Mutating a minibinder against a bacterial Nudix hydrolase domain protein

The target is a bacterial protein containing a Nudix hydrolase domain. Its binding site consists mostly of loops, with contributions from strands and a little helix, and mixes nonpolar patches with polar and charged groups.

Target sequence: MLDFPIPQNLRASAVLVPVFRDAAGELQVVMVRRAAFGVHGGQLAFPGGKPEPTDVDLQATALREAHEEVFLPPSEVAILAALPTVPVLTGFRISPFLGRIRRPAAWQWQTQEVAEVLEIPLRFLADAANHTEESWELPGWPGPRRIPFYRLAGGHPLWGASYQIIRPLIPRLLAGEWLV

The starting binder has 69 residues and four helices: SLSPLEKEVQALRRWFVKFLREALKDNPAVFKRAVEYLNEGRAEEMMDLLKKNLSKKDYATARMYVSMD

The predicted pose of the binder on its target:
Amino acid sequence: MLDFPIPQNLRASAVLVPVFRDAAGELQVVMVRRAAFGVHGGQLAFPGGKPEPTDVDLQATALREAHEEVFLPPSEVAILAALPTVPVLTGFRISPFLGRIRRPAAWQWQTQEVAEVLEIPLRFLADAANHTEESWELPGWPGPRRIPFYRLAGGHPLWGASYQIIRPLIPRLLAGEWLV
Amino acid sequence: SLSPLEKEVQALRRWFVKFLREALKDNPAVFKRAVEYLNEGRAEEMMDLLKKNLSKKDYATARMYVSMD
């Protein structure tokens, strides 16, 4: 079996984890479903991407990408925390930033990158009925792999790096660790 | 040392490359190029190359590996 180790200097990337309270006071997290094209086509993800030379830091990257992808201006975001990084198979390390947002009256987005914007109640994700695991057979993988995920209302799975980011955050947000 | 999540991602990457080697066994130049893209962090170019050179079934498998990130 050939070994292909993860490079020690993973390439940087950043995402914004946008949260707000709706009119009923319910905590919401914003995600995108990626457009059908590209590496993660159709997948649920947070707004984000690779740093550009003009980004002063990865927080700036997360804000710029959210502005480009879902037209959320940085002035509408209050960064609450830098969250633990997540490595990914494609050689990146994701730096997630929790941001309280002023919800726009209607979402608009860059249609070449984003298929839709989703507002997901945190109480939905906290409901055990919406969290599951499946044993998956991946060709080439030795034996079954247990894959934890959230099953959203449209049947879309929330899994992978986005799952790793949001899963530990849900109880902290619901417990009021940050003023949202 | 690597964290549990880093160990998991490293294992996933190894098995992904093993899958690609078998799926592209008749196209060794394509396999080599795909792995080069992967190692360079050029996931979009890698997936475009794979889409052109894998069966629909094998491409769906490759997308599963990558989407688990």

All structures and binding outcomes here come from computer models, and none has been measured. Each mutant is made from the running best and compared with it, beginning with the starting design.

Mutant 1. Binder Met64, in helix 4, rests against target Trp136 and Leu138. Does mutating methionine 64 to histidine lose or gain affinity? Result: Neither gain nor loss is predicted, and methionine stays. His64 only grazes Trp136 and no longer reaches Leu138. Binder Trp15 picks up contact with Leu138 and a hydrogen bond to the backbone of target Pro139, which may offset the loss.

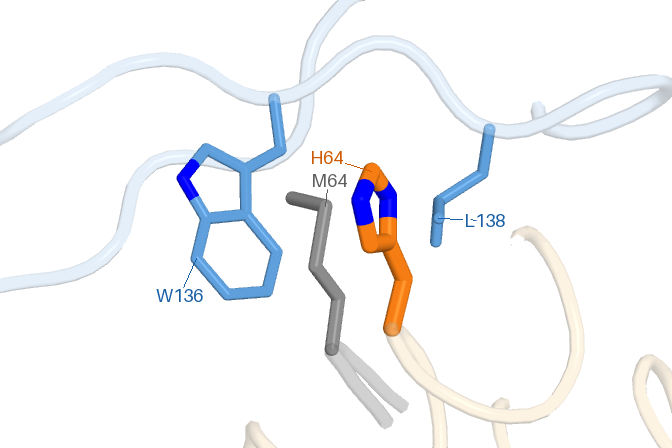
Methionine 64 to histidine, with the old side chain in gray, the new one in orange, and target Trp136 and Leu138 in blue. Throughout, dashed lines are the polar contacts of just the one model drawn; the text goes by what most predictions agree on, which may be fewer bonds.

Mutant 2. Binder Ala43, in helix 3, sits against target Val39 and Thr90. What is the expected outcome of mutating alanine 43 to tyrosine? Result: Probably diminished binding, so alanine is kept. The mutant has no reliably modelled position on the target, leaving its contacts unknown. A plausible reason is that a space suited to a methyl group cannot take an aromatic ring.

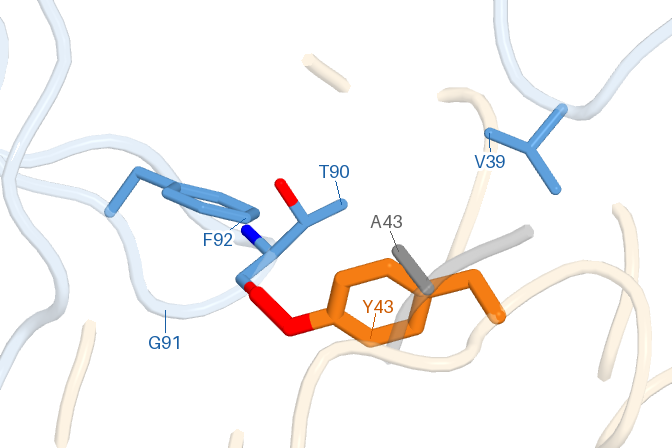
Alanine 43 to tyrosine, with target Val39, Thr90, Gly91 and Phe92.

Mutant 3. Binder Phe16, in helix 1, touches target Leu89. If we mutate phenylalanine 16 to tyrosine, should we expect the binder to improve? Result: No, expect no meaningful change, and the starting design remains the running best. Tyr16 keeps the Leu89 contact, while binder Arg13 gains contacts with target Pro7 and Leu89. In this design the extra hydroxyl seems to be accommodated without benefit.

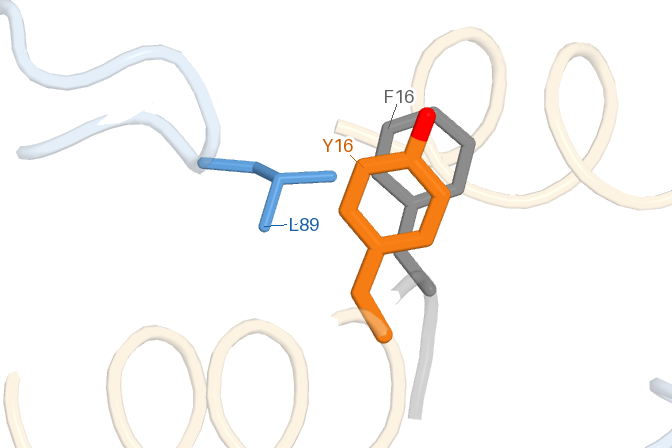
Phenylalanine 16 to tyrosine, beside target Leu89.

Mutant 4. Binder Glu44, in helix 3, lies against target Val39. Is the binder improved by mutating glutamate 44 to proline? Result: It appears so, with a large predicted gain, and this mutant becomes the running best. Pro44 still touches Val39. Elsewhere, binder Trp15 meets target Arg145, and binder Tyr65 and Met68 meet target Trp141, although Tyr65 loses its hydrogen bond to that residue's backbone. An uncharged ring probably suits the valine better than a carboxylate does, and proline may also steady the beginning of helix 3.

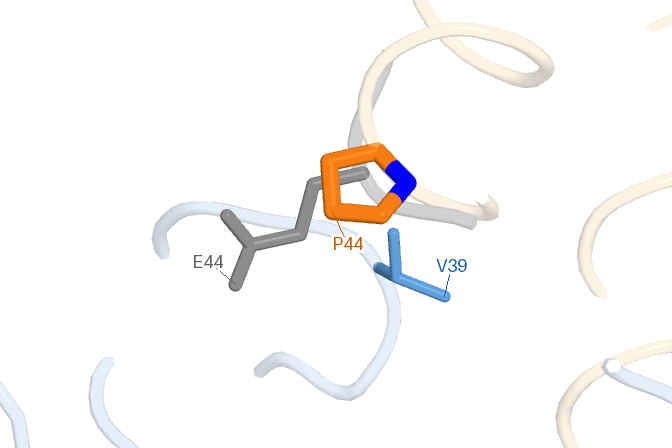
Glutamate 44 to proline, beside target Val39.

Mutant 5. In the running best, binder Leu38 of helix 2 contacts target Thr90. How does mutating leucine 38 to isoleucine affect binding? Result: Unfavourably, as predicted binding suffers greatly, and leucine stays. Ile38 only brushes target Thr90 and Gly91. The two side chains are the same size, so shape is the likely cause: isoleucine branches closer to the backbone and may fill this space less well.

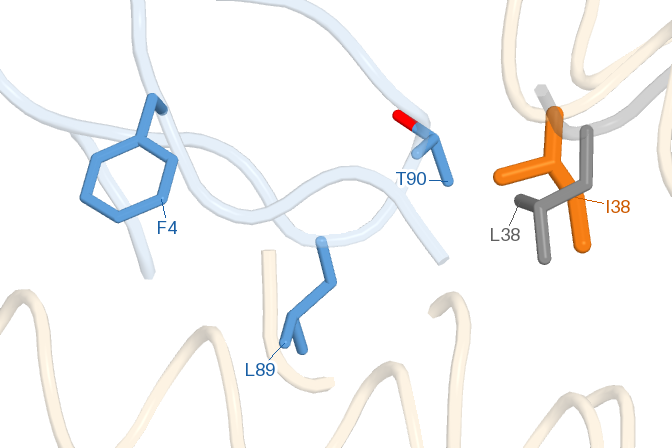
Leucine 38 to isoleucine, with target Phe4, Leu89 and Thr90.

Mutant 6. Binder Val66, in helix 4, nestles against target Val39 and Thr90. Does mutating valine 66 to glutamine lose or gain affinity? Result: It is predicted to lose a great deal, and valine is retained. The modelled complex is too uncertain to assign new contacts. A longer, polar side chain may fit poorly where a compact nonpolar one sits.

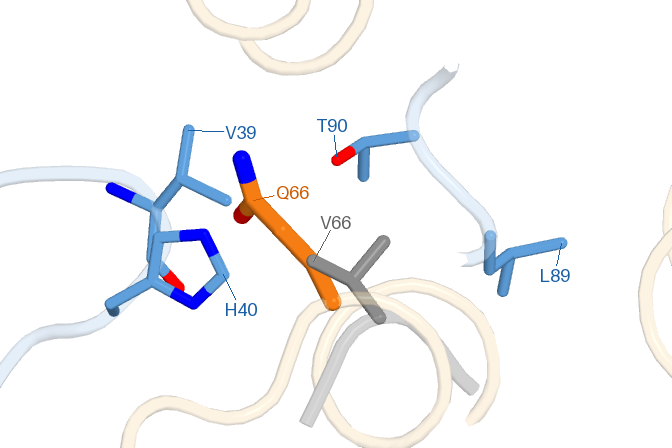
Valine 66 to glutamine, laid onto the earlier design's pose, with target Val39, His40, Leu89 and Thr90.

Mutant 7. Binder Met64 still lies against target Trp136 and Leu138. What is the expected outcome of mutating methionine 64 to lysine? Result: Probably much weaker binding, so the mutation is dropped. Lys64 touches Trp136 but not Leu138. Histidine gives up Leu138 without penalty in the starting design, so the likelier problem is a full positive charge beside this nonpolar patch.

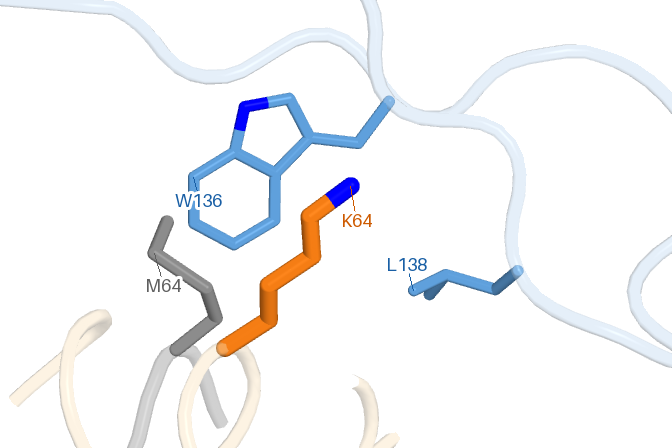
Methionine 64 to lysine, with target Trp136 and Leu138.

Mutant 8. Binder Thr61, in helix 4, touches target Pro139. If we mutate threonine 61 to valine, should we expect an improvement? Result: No, expect a decline, and threonine stays. Val61 also touches Pro139, so the local contact does not explain the loss. Threonine's hydroxyl may suit a partly exposed position better than the methyl that replaces it.

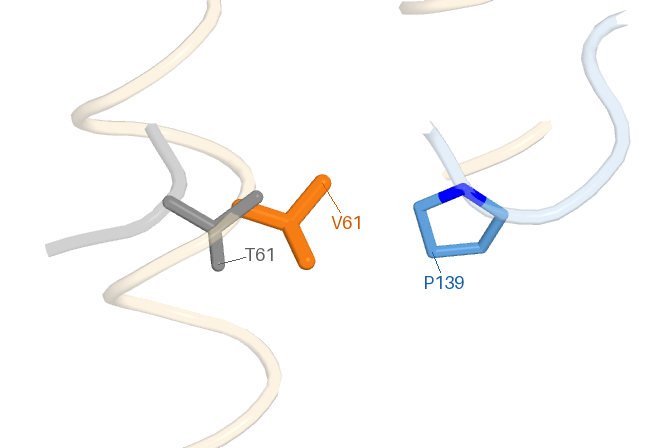
Threonine 61 to valine, beside target Pro139.

Mutant 9. Binder Asn39, in helix 2, makes only glancing contact with target Phe4. Is the binder improved by mutating asparagine 39 to glutamine? Result: It appears not, since predicted binding worsens, and asparagine is kept. Gln39 reaches target Pro7, while contacts along binder helix 1 rearrange, with Gln10, for example, leaving target Ile6. The longer side chain may make its new contact at the expense of the fit elsewhere.

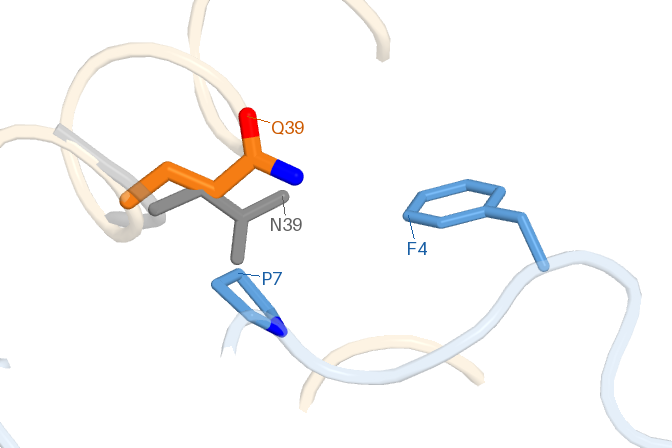
Asparagine 39 to glutamine, with target Phe4 and Pro7.

Mutant 10. Binder Met64 spans target Trp136 and Leu138. What effect does mutating methionine 64 to arginine have on binding? Result: A strongly unfavourable one is predicted, and the running best is unchanged. Like lysine, Arg64 keeps only the Trp136 contact. Together the two mutants suggest that this patch tolerates positive charge poorly, which fits the milder outcome with the mostly neutral histidine.

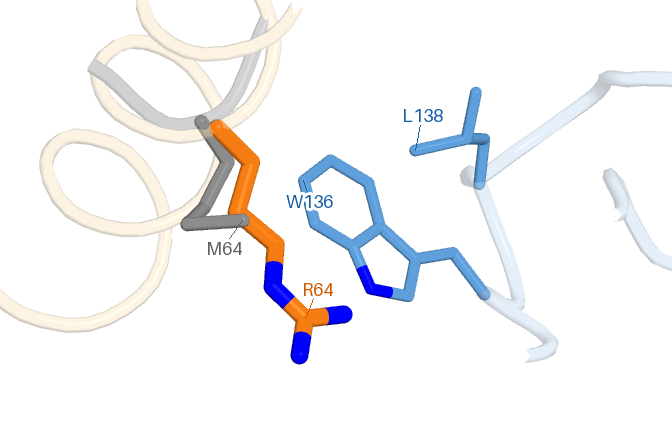
Methionine 64 to arginine, with target Trp136 and Leu138.

Mutant 11. The ring of binder Phe16 leans on target Leu89. Does mutating phenylalanine 16 to valine lose or gain affinity? Result: Computed affinity is about the same, and phenylalanine stays. Val16 scarcely reaches Leu89, and the other contacts are unchanged. Close contact from this position therefore seems to contribute little in this design.

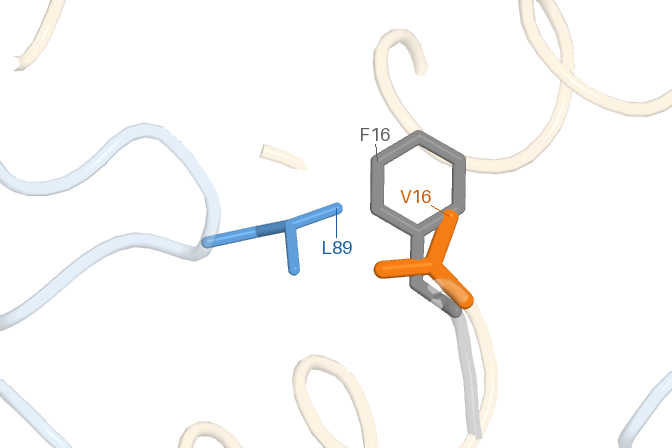
Phenylalanine 16 to valine, beside target Leu89.

Mutant 12. Binder Met68, at the end of helix 4, contacts target Leu138 and Trp141. What is the expected outcome of mutating methionine 68 to leucine? Result: Probably improved binding, and Leu68 joins Pro44 in the running best. Leu68 keeps Trp141 and exchanges Leu138 for target Trp136 and Ile147. New hydrogen bonds link the backbone of binder Ser67 to target Trp159, and binder Asp69 to target His40. The branched, less flexible leucine may fit this nonpolar cluster better and help position its neighbours.

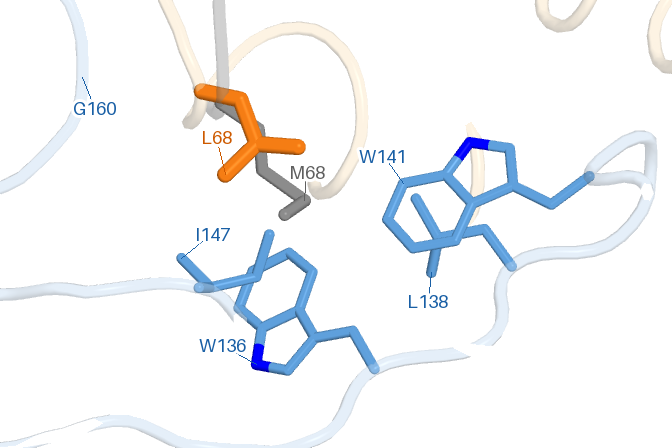
Methionine 68 to leucine, with target Trp136, Leu138, Trp141, Ile147 and Gly160.

Mutant 13. The methyl group of binder Ala43 meets target Val39 and Thr90. If we mutate alanine 43 to leucine, should we expect the binder to improve? Result: No, expect a steep decline, and alanine remains. Leu43 touches the same residues, but contacts shift along helix 1, where binder Leu5 leaves target Val86 and binder Val9 leaves target Val88. Since tyrosine also fares worse here, the position probably has little room for bulk.

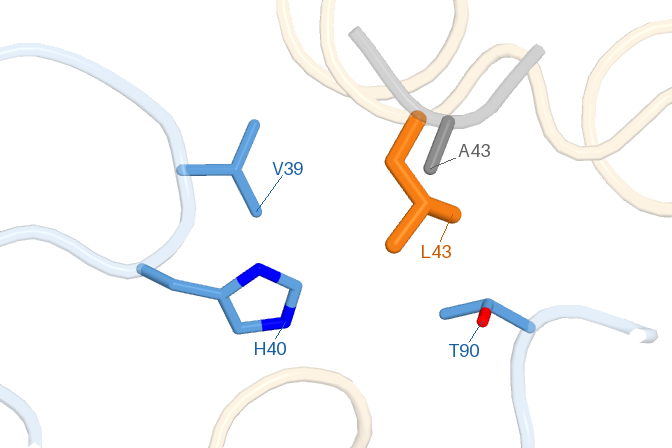
Alanine 43 to leucine, with target Val39, His40 and Thr90.

Mutant 14. Binder Glu6, in helix 1, lies against target Pro87 and forms a salt bridge with target Arg93. Is the binder improved by mutating glutamate 6 to alanine? Result: It appears not, as predicted binding is far worse, and glutamate is kept. No dependable binding arrangement emerges for the mutant. Alanine cannot pair with arginine and offers less surface to the proline, so the mutation probably removes an anchor for helix 1.

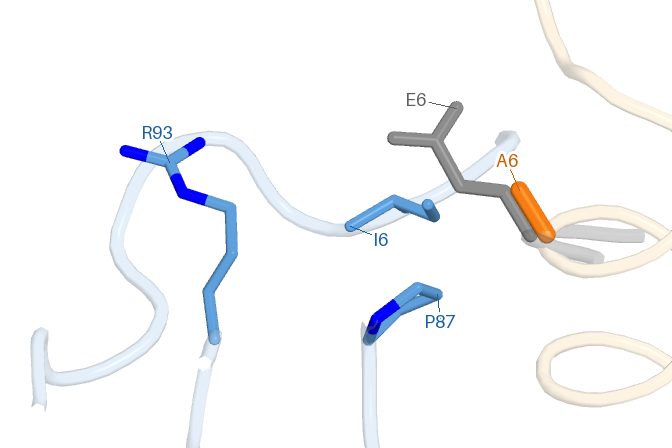
Glutamate 6 to alanine, with target Ile6, Pro87 and Arg93.

Mutant 15. Binder Phe16 contacts target Leu89 in the running best, which carries Pro44 and Leu68. How does mutating phenylalanine 16 to tyrosine affect binding here? Result: Unfavourably, with a large predicted loss, so phenylalanine stays. Tyr16 has no consistent contact with the target, and binder Trp15 leaves target Gly140 and Pro142 while gaining Leu138. The same mutation is neutral in the starting design, so the intervening mutations may leave less room for the hydroxyl. Losing Leu89 is a doubtful explanation by itself, because valine nearly loses it at no cost in mutant 11.

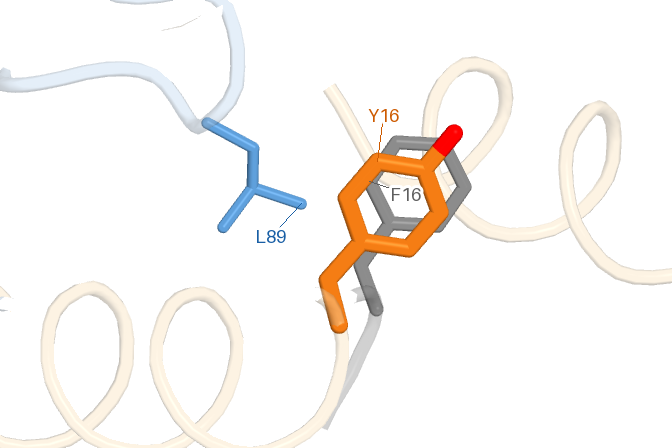
Phenylalanine 16 to tyrosine, with target Leu89.

Mutant 16. Binder Val66 now sits against target Val39 and His40. Does mutating valine 66 to asparagine lose or gain affinity? Result: Predicted affinity falls sharply, and valine stays. As with glutamine, the mutant cannot be placed on the target with confidence. Asparagine is close to valine in size, so polarity is a likelier shared cause than length.

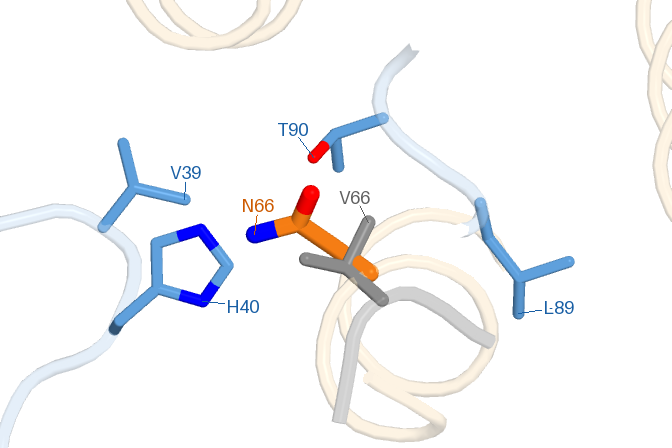
Valine 66 to asparagine, with target Val39, His40, Leu89 and Thr90.

The best design overall combines glutamate 44 to proline with methionine 68 to leucine. It is predicted to bind far better than the starting design, and its interface is modelled with confidence.

Final sequence: SLSPLEKEVQALRRWFVKFLREALKDNPAVFKRAVEYLNEGRAPEMMDLLKKNLSKKDYATARMYVSLD

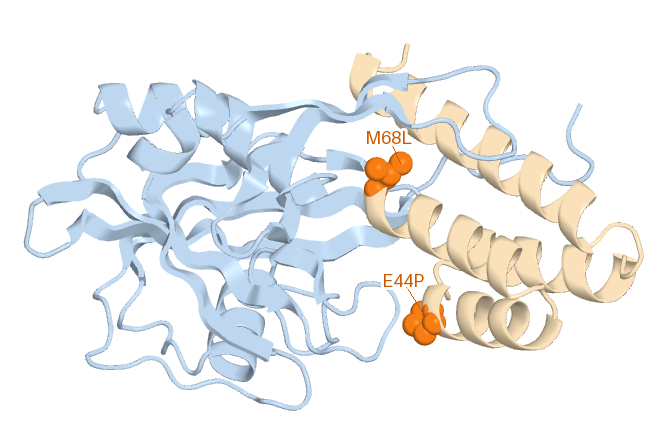
The whole final complex, with the target in pale blue, the binder in pale orange, and the mutated side chains Pro44 and Leu68 as orange spheres.

What does this target want from a binder? Around target Val39, His40 and Thr90, the predictions favour compact nonpolar side chains: alanine at binder position 43, proline at 44 and valine at 66. At the cluster of target Trp136, Leu138, Trp141 and Ile147, they favour uncharged side chains, with methionine at binder position 64 and leucine at 68. Binder Trp15 and Tyr65 add aromatic contacts there, and Ser67 and Asp69 form hydrogen bonds nearby, though no mutant tests these residues directly. On helix 1, the predictions favour glutamate at position 6, paired with target Arg93.

The predictions disfavour bulk at binder position 43, polar amides at 66, positive charge at 64 and removal of the glutamate at 6. Even conservative mutations to isoleucine at 38, glutamine at 39 and valine at 61 weaken computed binding. Position 16 tolerates tyrosine or valine in earlier designs, but phenylalanine is strongly favoured over tyrosine in the final one, so a mutation that looks harmless is worth checking again once other positions change.